How can a binder grip a surface where charged and hydrophobic side chains sit side by side? On this YwpF-like family protein from Bacillaceae, a helix mixed acids, bases and nonpolar groups, so a nanobody had to cover the greasy parts without stranding the charges. All structures and binding outcomes here were computed predictions, not laboratory measurements.

Target: MKTFKLVALQFADKHDKPQPVTLLDGLIINKEDGENHWVLEALLDKEYEVMFQRLMMNKETFKVYATISKKSNDPATLSAVVTHITTIGNRISVLMDGLLTERRTNMSEIVLADLIEKGLSGPQLLTQFRLHLQDKKTTRPSAQ

Starting nanobody, numbered sequentially along its chain: EVQLVESGGGLVQAGGSLRLSCVASGITLGDTIHAWYRQPPGNERDWVATIYDDDTDAADSVKGRFTVSRDNAKNTLYLQMNSLEPEDTATYYCWDSRSQIWGQGTLVTVSS

At the start, the binder's Tyr37, Trp47, Thr50 and Trp95 surrounded target Glu47. Binder Ile33 and Tyr52 touched target Met51, while binder Asp53 and Asp55 formed salt bridges with target Arg54, and binder Asp31 with target Lys14. Each mutant was built on the running best and compared with it.

## Mutant 1

T32S/Y52W was predicted to impair binding severely. In the binder, CDR2 Tyr52 had rested against target Met51 and Arg54, while CDR1 Thr32 only grazed target Gln19. The mutant could not be placed reliably. The bulkier indole may not have fitted, though neither change was tested alone.

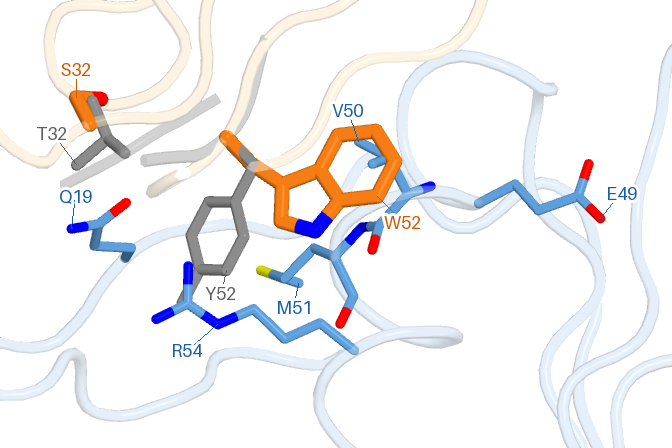
T32S/Y52W overlaid on the earlier pose near target Gln19, Met51 and Arg54, with old side chains gray, new ones orange and target residues blue. Dashes in these pictures mark polar contacts in a single prediction; a bond that most other predictions lack is treated as absent in the text.

## Mutant 2

Q100K, in CDR3, was expected to hurt. Like the glutamine, the lysine lay against target Pro20, but the pose shifted and binder Arg98 met target Gln19. The added charge found no acidic partner, although the contacts did not clearly explain the loss.

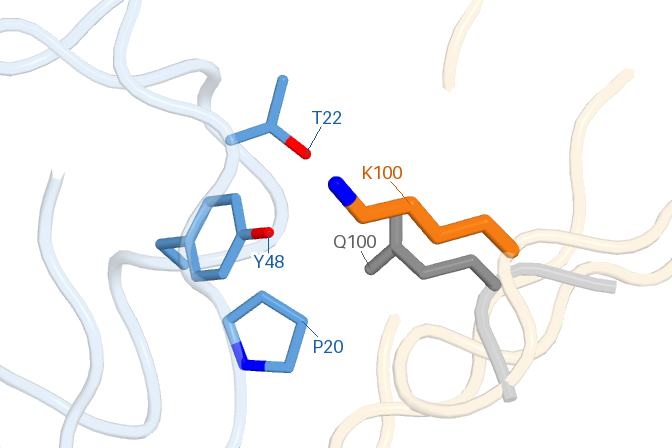
Q100K near target Pro20, Thr22 and Tyr48.

## Mutant 3

I33L/S97P left predicted binding essentially unchanged. Leucine in CDR1 kept isoleucine's contacts with target Tyr48 and Met51, and proline in CDR3 reached Tyr48. The pose moved, adding a salt bridge from binder Asp54 to target Arg54, but with no net benefit. The starting design remained the running best.

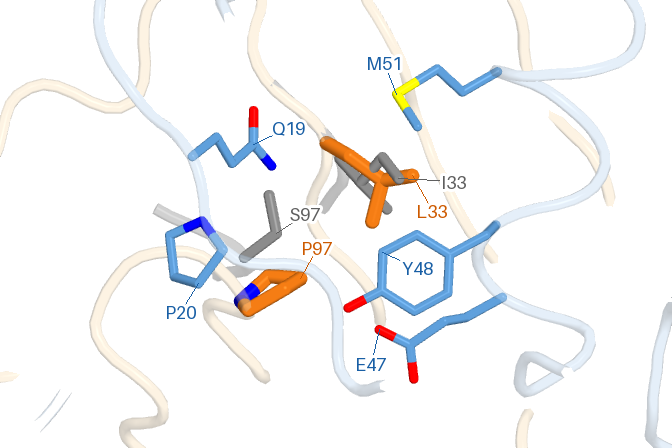
I33L/S97P beside target Tyr48 and Met51.

## Mutant 4

D57M/R98F was predicted to improve binding and became the running best. In CDR2, Asp57 had sat close to target Glu49; methionine removed that like-charge pairing and packed against Glu49 and Val50. In CDR3, Arg98 had made little contact, whereas phenylalanine, in a shifted pose, met target Leu115, Lys118 and His132 and hydrogen-bonded to His132 through its backbone. Relieved repulsion, new nonpolar packing or both could account for the gain.

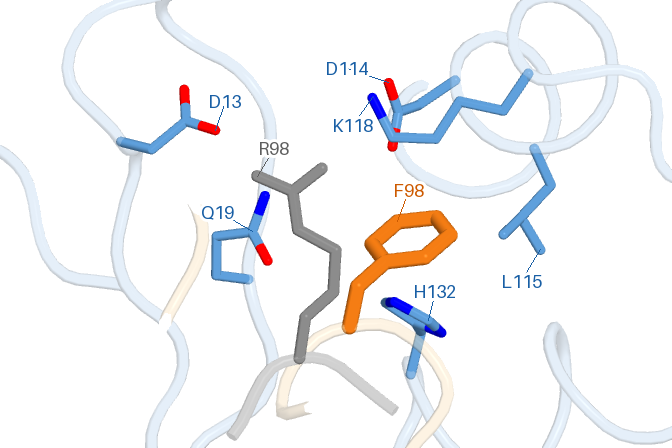
R98F among target Leu115, Lys118 and His132.

## Mutant 5

With T56I/M57F, predicted binding was reduced. Binder position 56 still only brushed target Val50, and Phe57 touched Glu49 and Val50 as methionine had. The contacts offered no explanation, though a rigid ring may have fitted less well than a flexible chain.

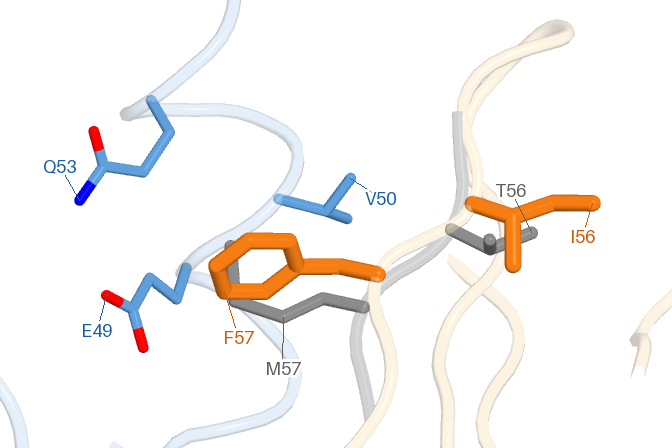
T56I/M57F near target Glu49, Val50 and Gln53.

## Mutant 6

S99A was expected to help, and it was carried forward. This CDR3 residue hydrogen-bonded to target Gln128 through its backbone, so losing the hydroxyl left that bond intact. Elsewhere, binder Trp95 gained a hydrogen bond to target Glu47 and binder Thr32 packed against target Gln19, while contacts with target Pro20 and Pro141 lapsed. The benefit was probably indirect.

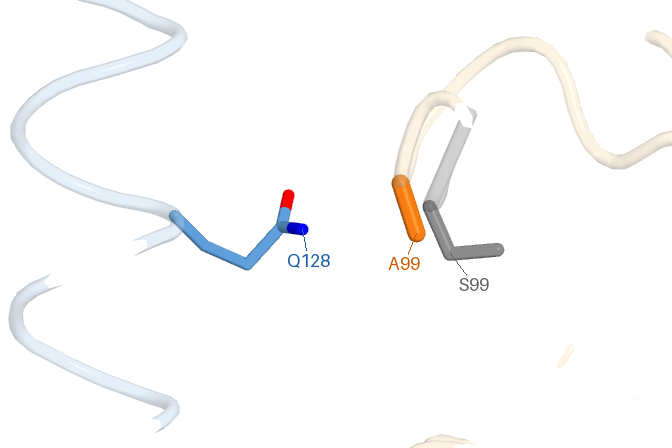
S99A beside target Gln128.

## Mutant 7

Predicted binding fell sharply with T50K/M57I, which had no dependable pose. In CDR2, Thr50 had hydrogen-bonded to the backbone of target Glu47 and touched Val50, while Met57 had spanned target Glu49, Val50 and Gln53. Despite the nearby acids, lysine may have been too long for threonine's place; the branched isoleucine could also have contributed.

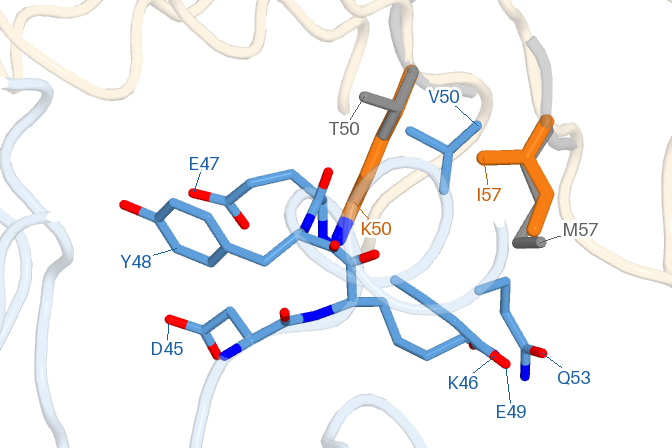
T50K/M57I overlaid on the earlier pose along target Glu47, Glu49, Val50 and Gln53.

## Mutant 8

I33Y/F98D was expected to hurt badly, and no convincing complex emerged. Binder Ile33 had nestled against target Glu47, Tyr48 and Met51, and binder Phe98 against a patch including target Pro20, Asp114 and Leu115. Tyrosine could have crowded the helix, while aspartate would have replaced a broad nonpolar ring with a charge near another acid.

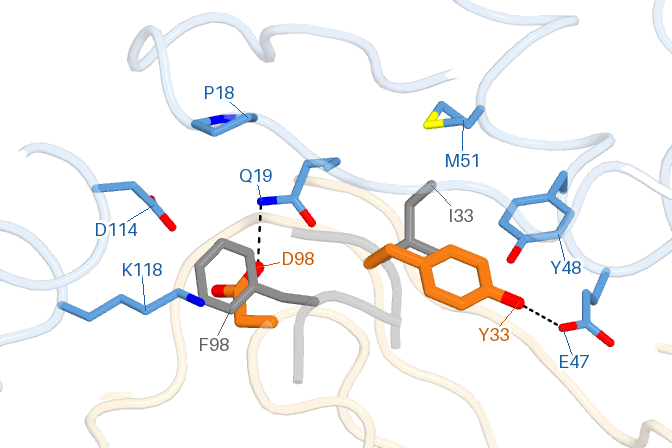
I33Y/F98D near target Tyr48, Met51, Asp114 and Lys118.

## Mutant 9

G26P/D53E made no appreciable difference to predicted binding and was not kept. Proline in CDR1 touched target Gln124, where glycine had contributed little. Glutamate at binder position 53 retained the salt bridge to target Arg54, but merely packed against Lys14, which aspartate had also bridged. Either acid seemed acceptable here.

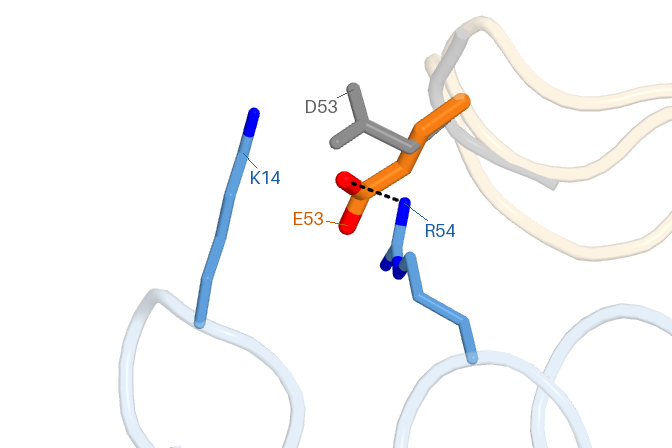
D53E with target Lys14 and Arg54.

## Mutant 10

D55L/M57W was predicted to impair binding. Leucine still touched target Arg54 but could not form aspartate's salt bridge. Tryptophan moved from methionine's contacts with target Glu49 and Gln53 toward Glu47 and Met51, where binder Ile33 lost its hold. The missing charge pair and the intruding ring were both plausible costs.

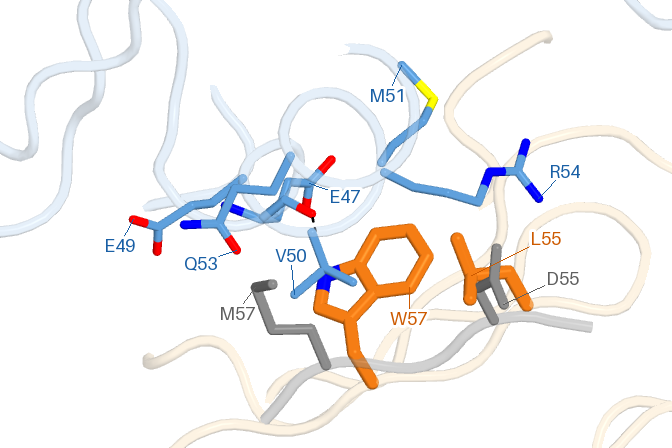
D55L/M57W near target Glu47, Met51 and Arg54.

## Mutant 11

Predicted binding was reduced by D53E/M57K. This time binder Glu53 kept the salt bridges to target Lys14 and Arg54. Binder Lys57 lay against target Glu49 and Val50 without forming a salt bridge, and lost methionine's contact with Gln53. Since Glu53 had been tolerated earlier, lysine was the likelier cause.

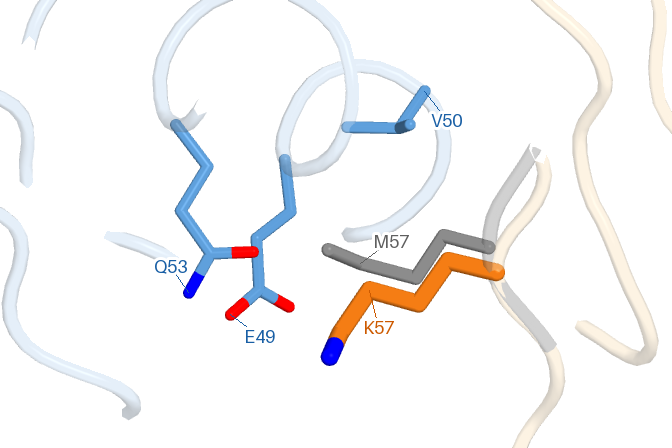
M57K alongside target Glu49, Val50 and Gln53.

## Mutant 12

D55R/W95T brought a large drop in predicted binding. Binder Asp55 had paired with target Arg54; in an altered pose, arginine instead met target Met1 and the backbone of Lys31. In CDR3, Trp95 had hydrogen-bonded to target Glu47 and packed against Arg140 and Pro141, but threonine made no lasting contact. Charge reversal and loss of the indole probably each removed an anchor.

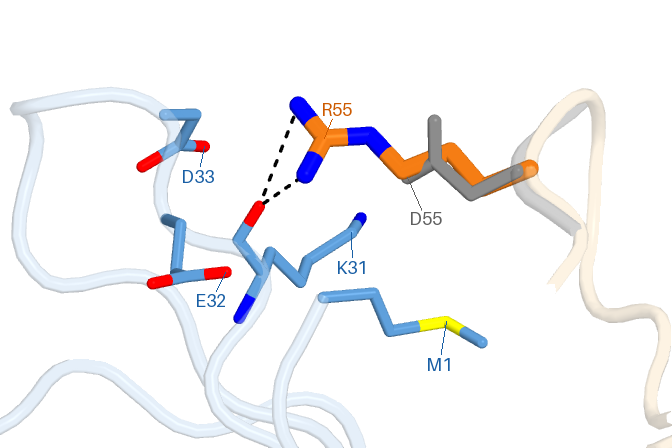
D55R near target Met1 and Lys31, with the old binder overlaid on the new pose.

## Mutant 13

M57K on its own was expected to hurt. Lysine again touched target Glu49 and Val50 but not Gln53, and binder Thr32 left target Gln19. A neighboring acid evidently did not guarantee a salt bridge, and uncharged methionine probably suited the surface around Val50 better.

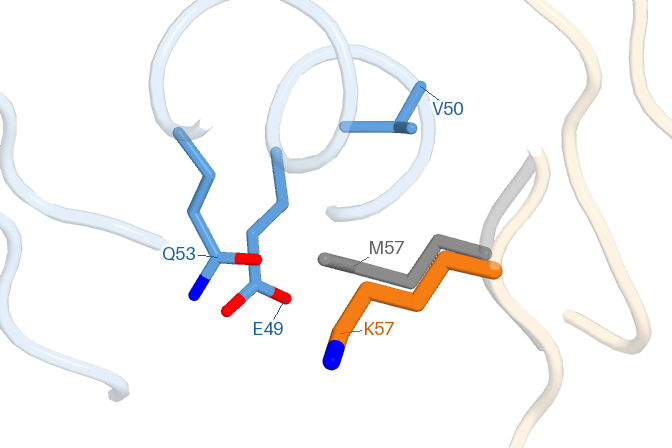
M57K next to target Glu49, Val50 and Gln53.

## Mutant 14

M57K/W95D was predicted to impair binding greatly, leaving no credible pose. Lys57 alone had done less damage, which implicated the change at binder position 95. Aspartate would have removed tryptophan's packing and hydrogen bond while placing a negative charge near target Glu47.

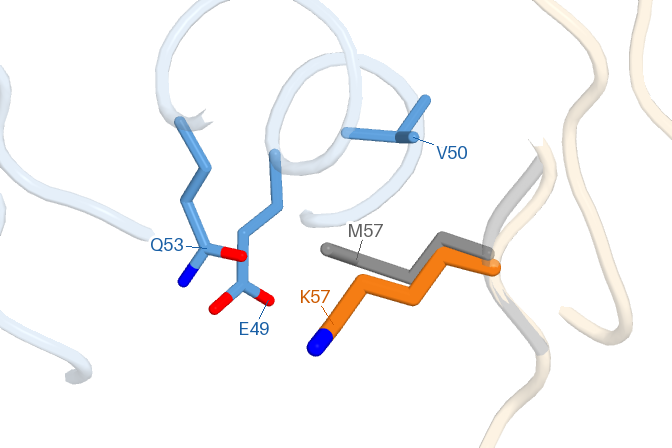
M57K, from the double mutant, by target Glu49, Val50 and Gln53.

## Mutant 15

Predicted binding was improved by S97I/Q100K, the new running best. Binder Ser97 had scarcely reached the target, whereas isoleucine packed against target Glu47 and Tyr48. Lys100 kept glutamine's hydrogen bond to target Thr22, added one to Tyr48 and gave up Leu131. As the pose shifted, binder Phe98 reached target Phe11 and Met51, and CDR1 contacts with target Lys118 and Leu120 disappeared. Q100K alone had been unfavorable in the starting design, so either its new surroundings suited it or Ile97 outweighed its cost.

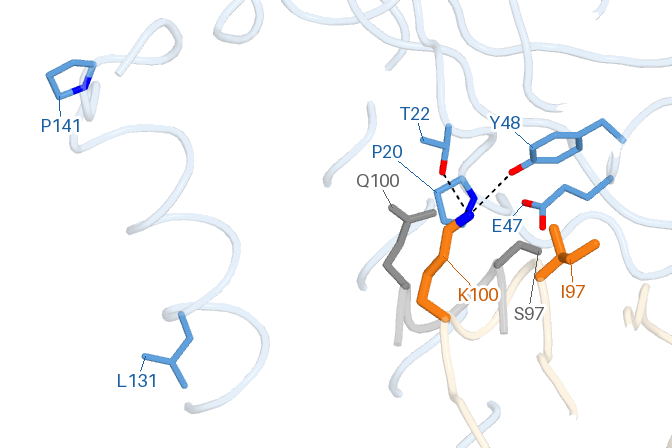
S97I/Q100K near target Thr22, Glu47 and Tyr48.

## Mutant 16

T50S/D55N was expected to hurt and was dropped. Serine kept threonine's contact with target Val50 but lost the packing and backbone hydrogen bond at Glu47. Asparagine traded the salt bridge with target Arg54 for a hydrogen bond to the backbone of Val50. These conservative changes each gave up a specific interaction, and either could have mattered.

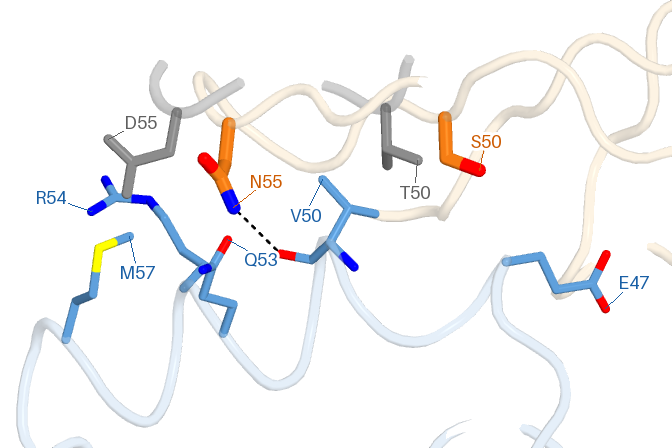
T50S/D55N near target Glu47, Val50 and Arg54.

## What the target asked of a binder

The best design overall carried D57M/S97I/R98F/S99A/Q100K. It was predicted to bind far better than the start, with a confidently modelled interface.

Final nanobody: EVQLVESGGGLVQAGGSLRLSCVASGITLGDTIHAWYRQPPGNERDWVATIYDDDTMAADSVKGRFTVSRDNAKNTLYLQMNSLEPEDTATYYCWDIFAKIWGQGTLVTVSS

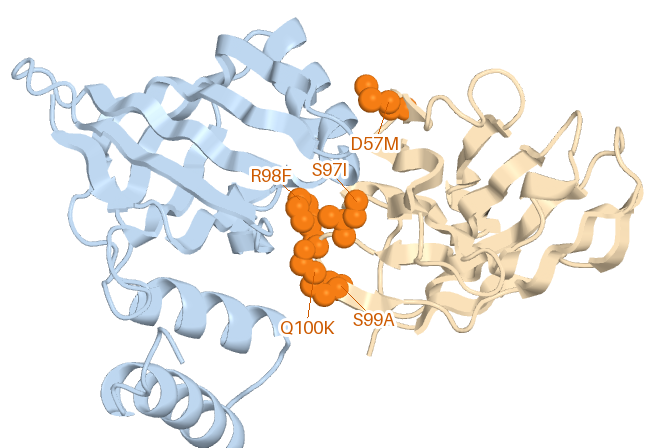
The final complex, with the target pale blue, the binder pale orange and side chains differing from the start as orange spheres.

The predictions favored enclosing target Glu47 with the binder's Tyr37, Trp47 and Trp95 and a compact, hydrogen-bonding Thr50. They favored acids at binder positions 53 and 55 facing target Arg54, with Asp31 retained opposite target Lys14.

Between these polar anchors, the favored binder side chains were largely nonpolar: isoleucine or leucine at 33 and Tyr52 against target Met51, flexible Met57 over Val50, Ile97 against Tyr48, and Phe98 against Phe11, Gln19 and Met51. Alanine was preferred to serine at 99, while Lys100, bonded to target Thr22 and Tyr48, was favored only as part of the remodelled CDR3.

The predictions argued against lysine at 57 and, less directly because those changes came in pairs, against extra bulk at 33, 50, 52 or 57, removing the acid at 55, and replacing the aromatic rings at 95 or 98.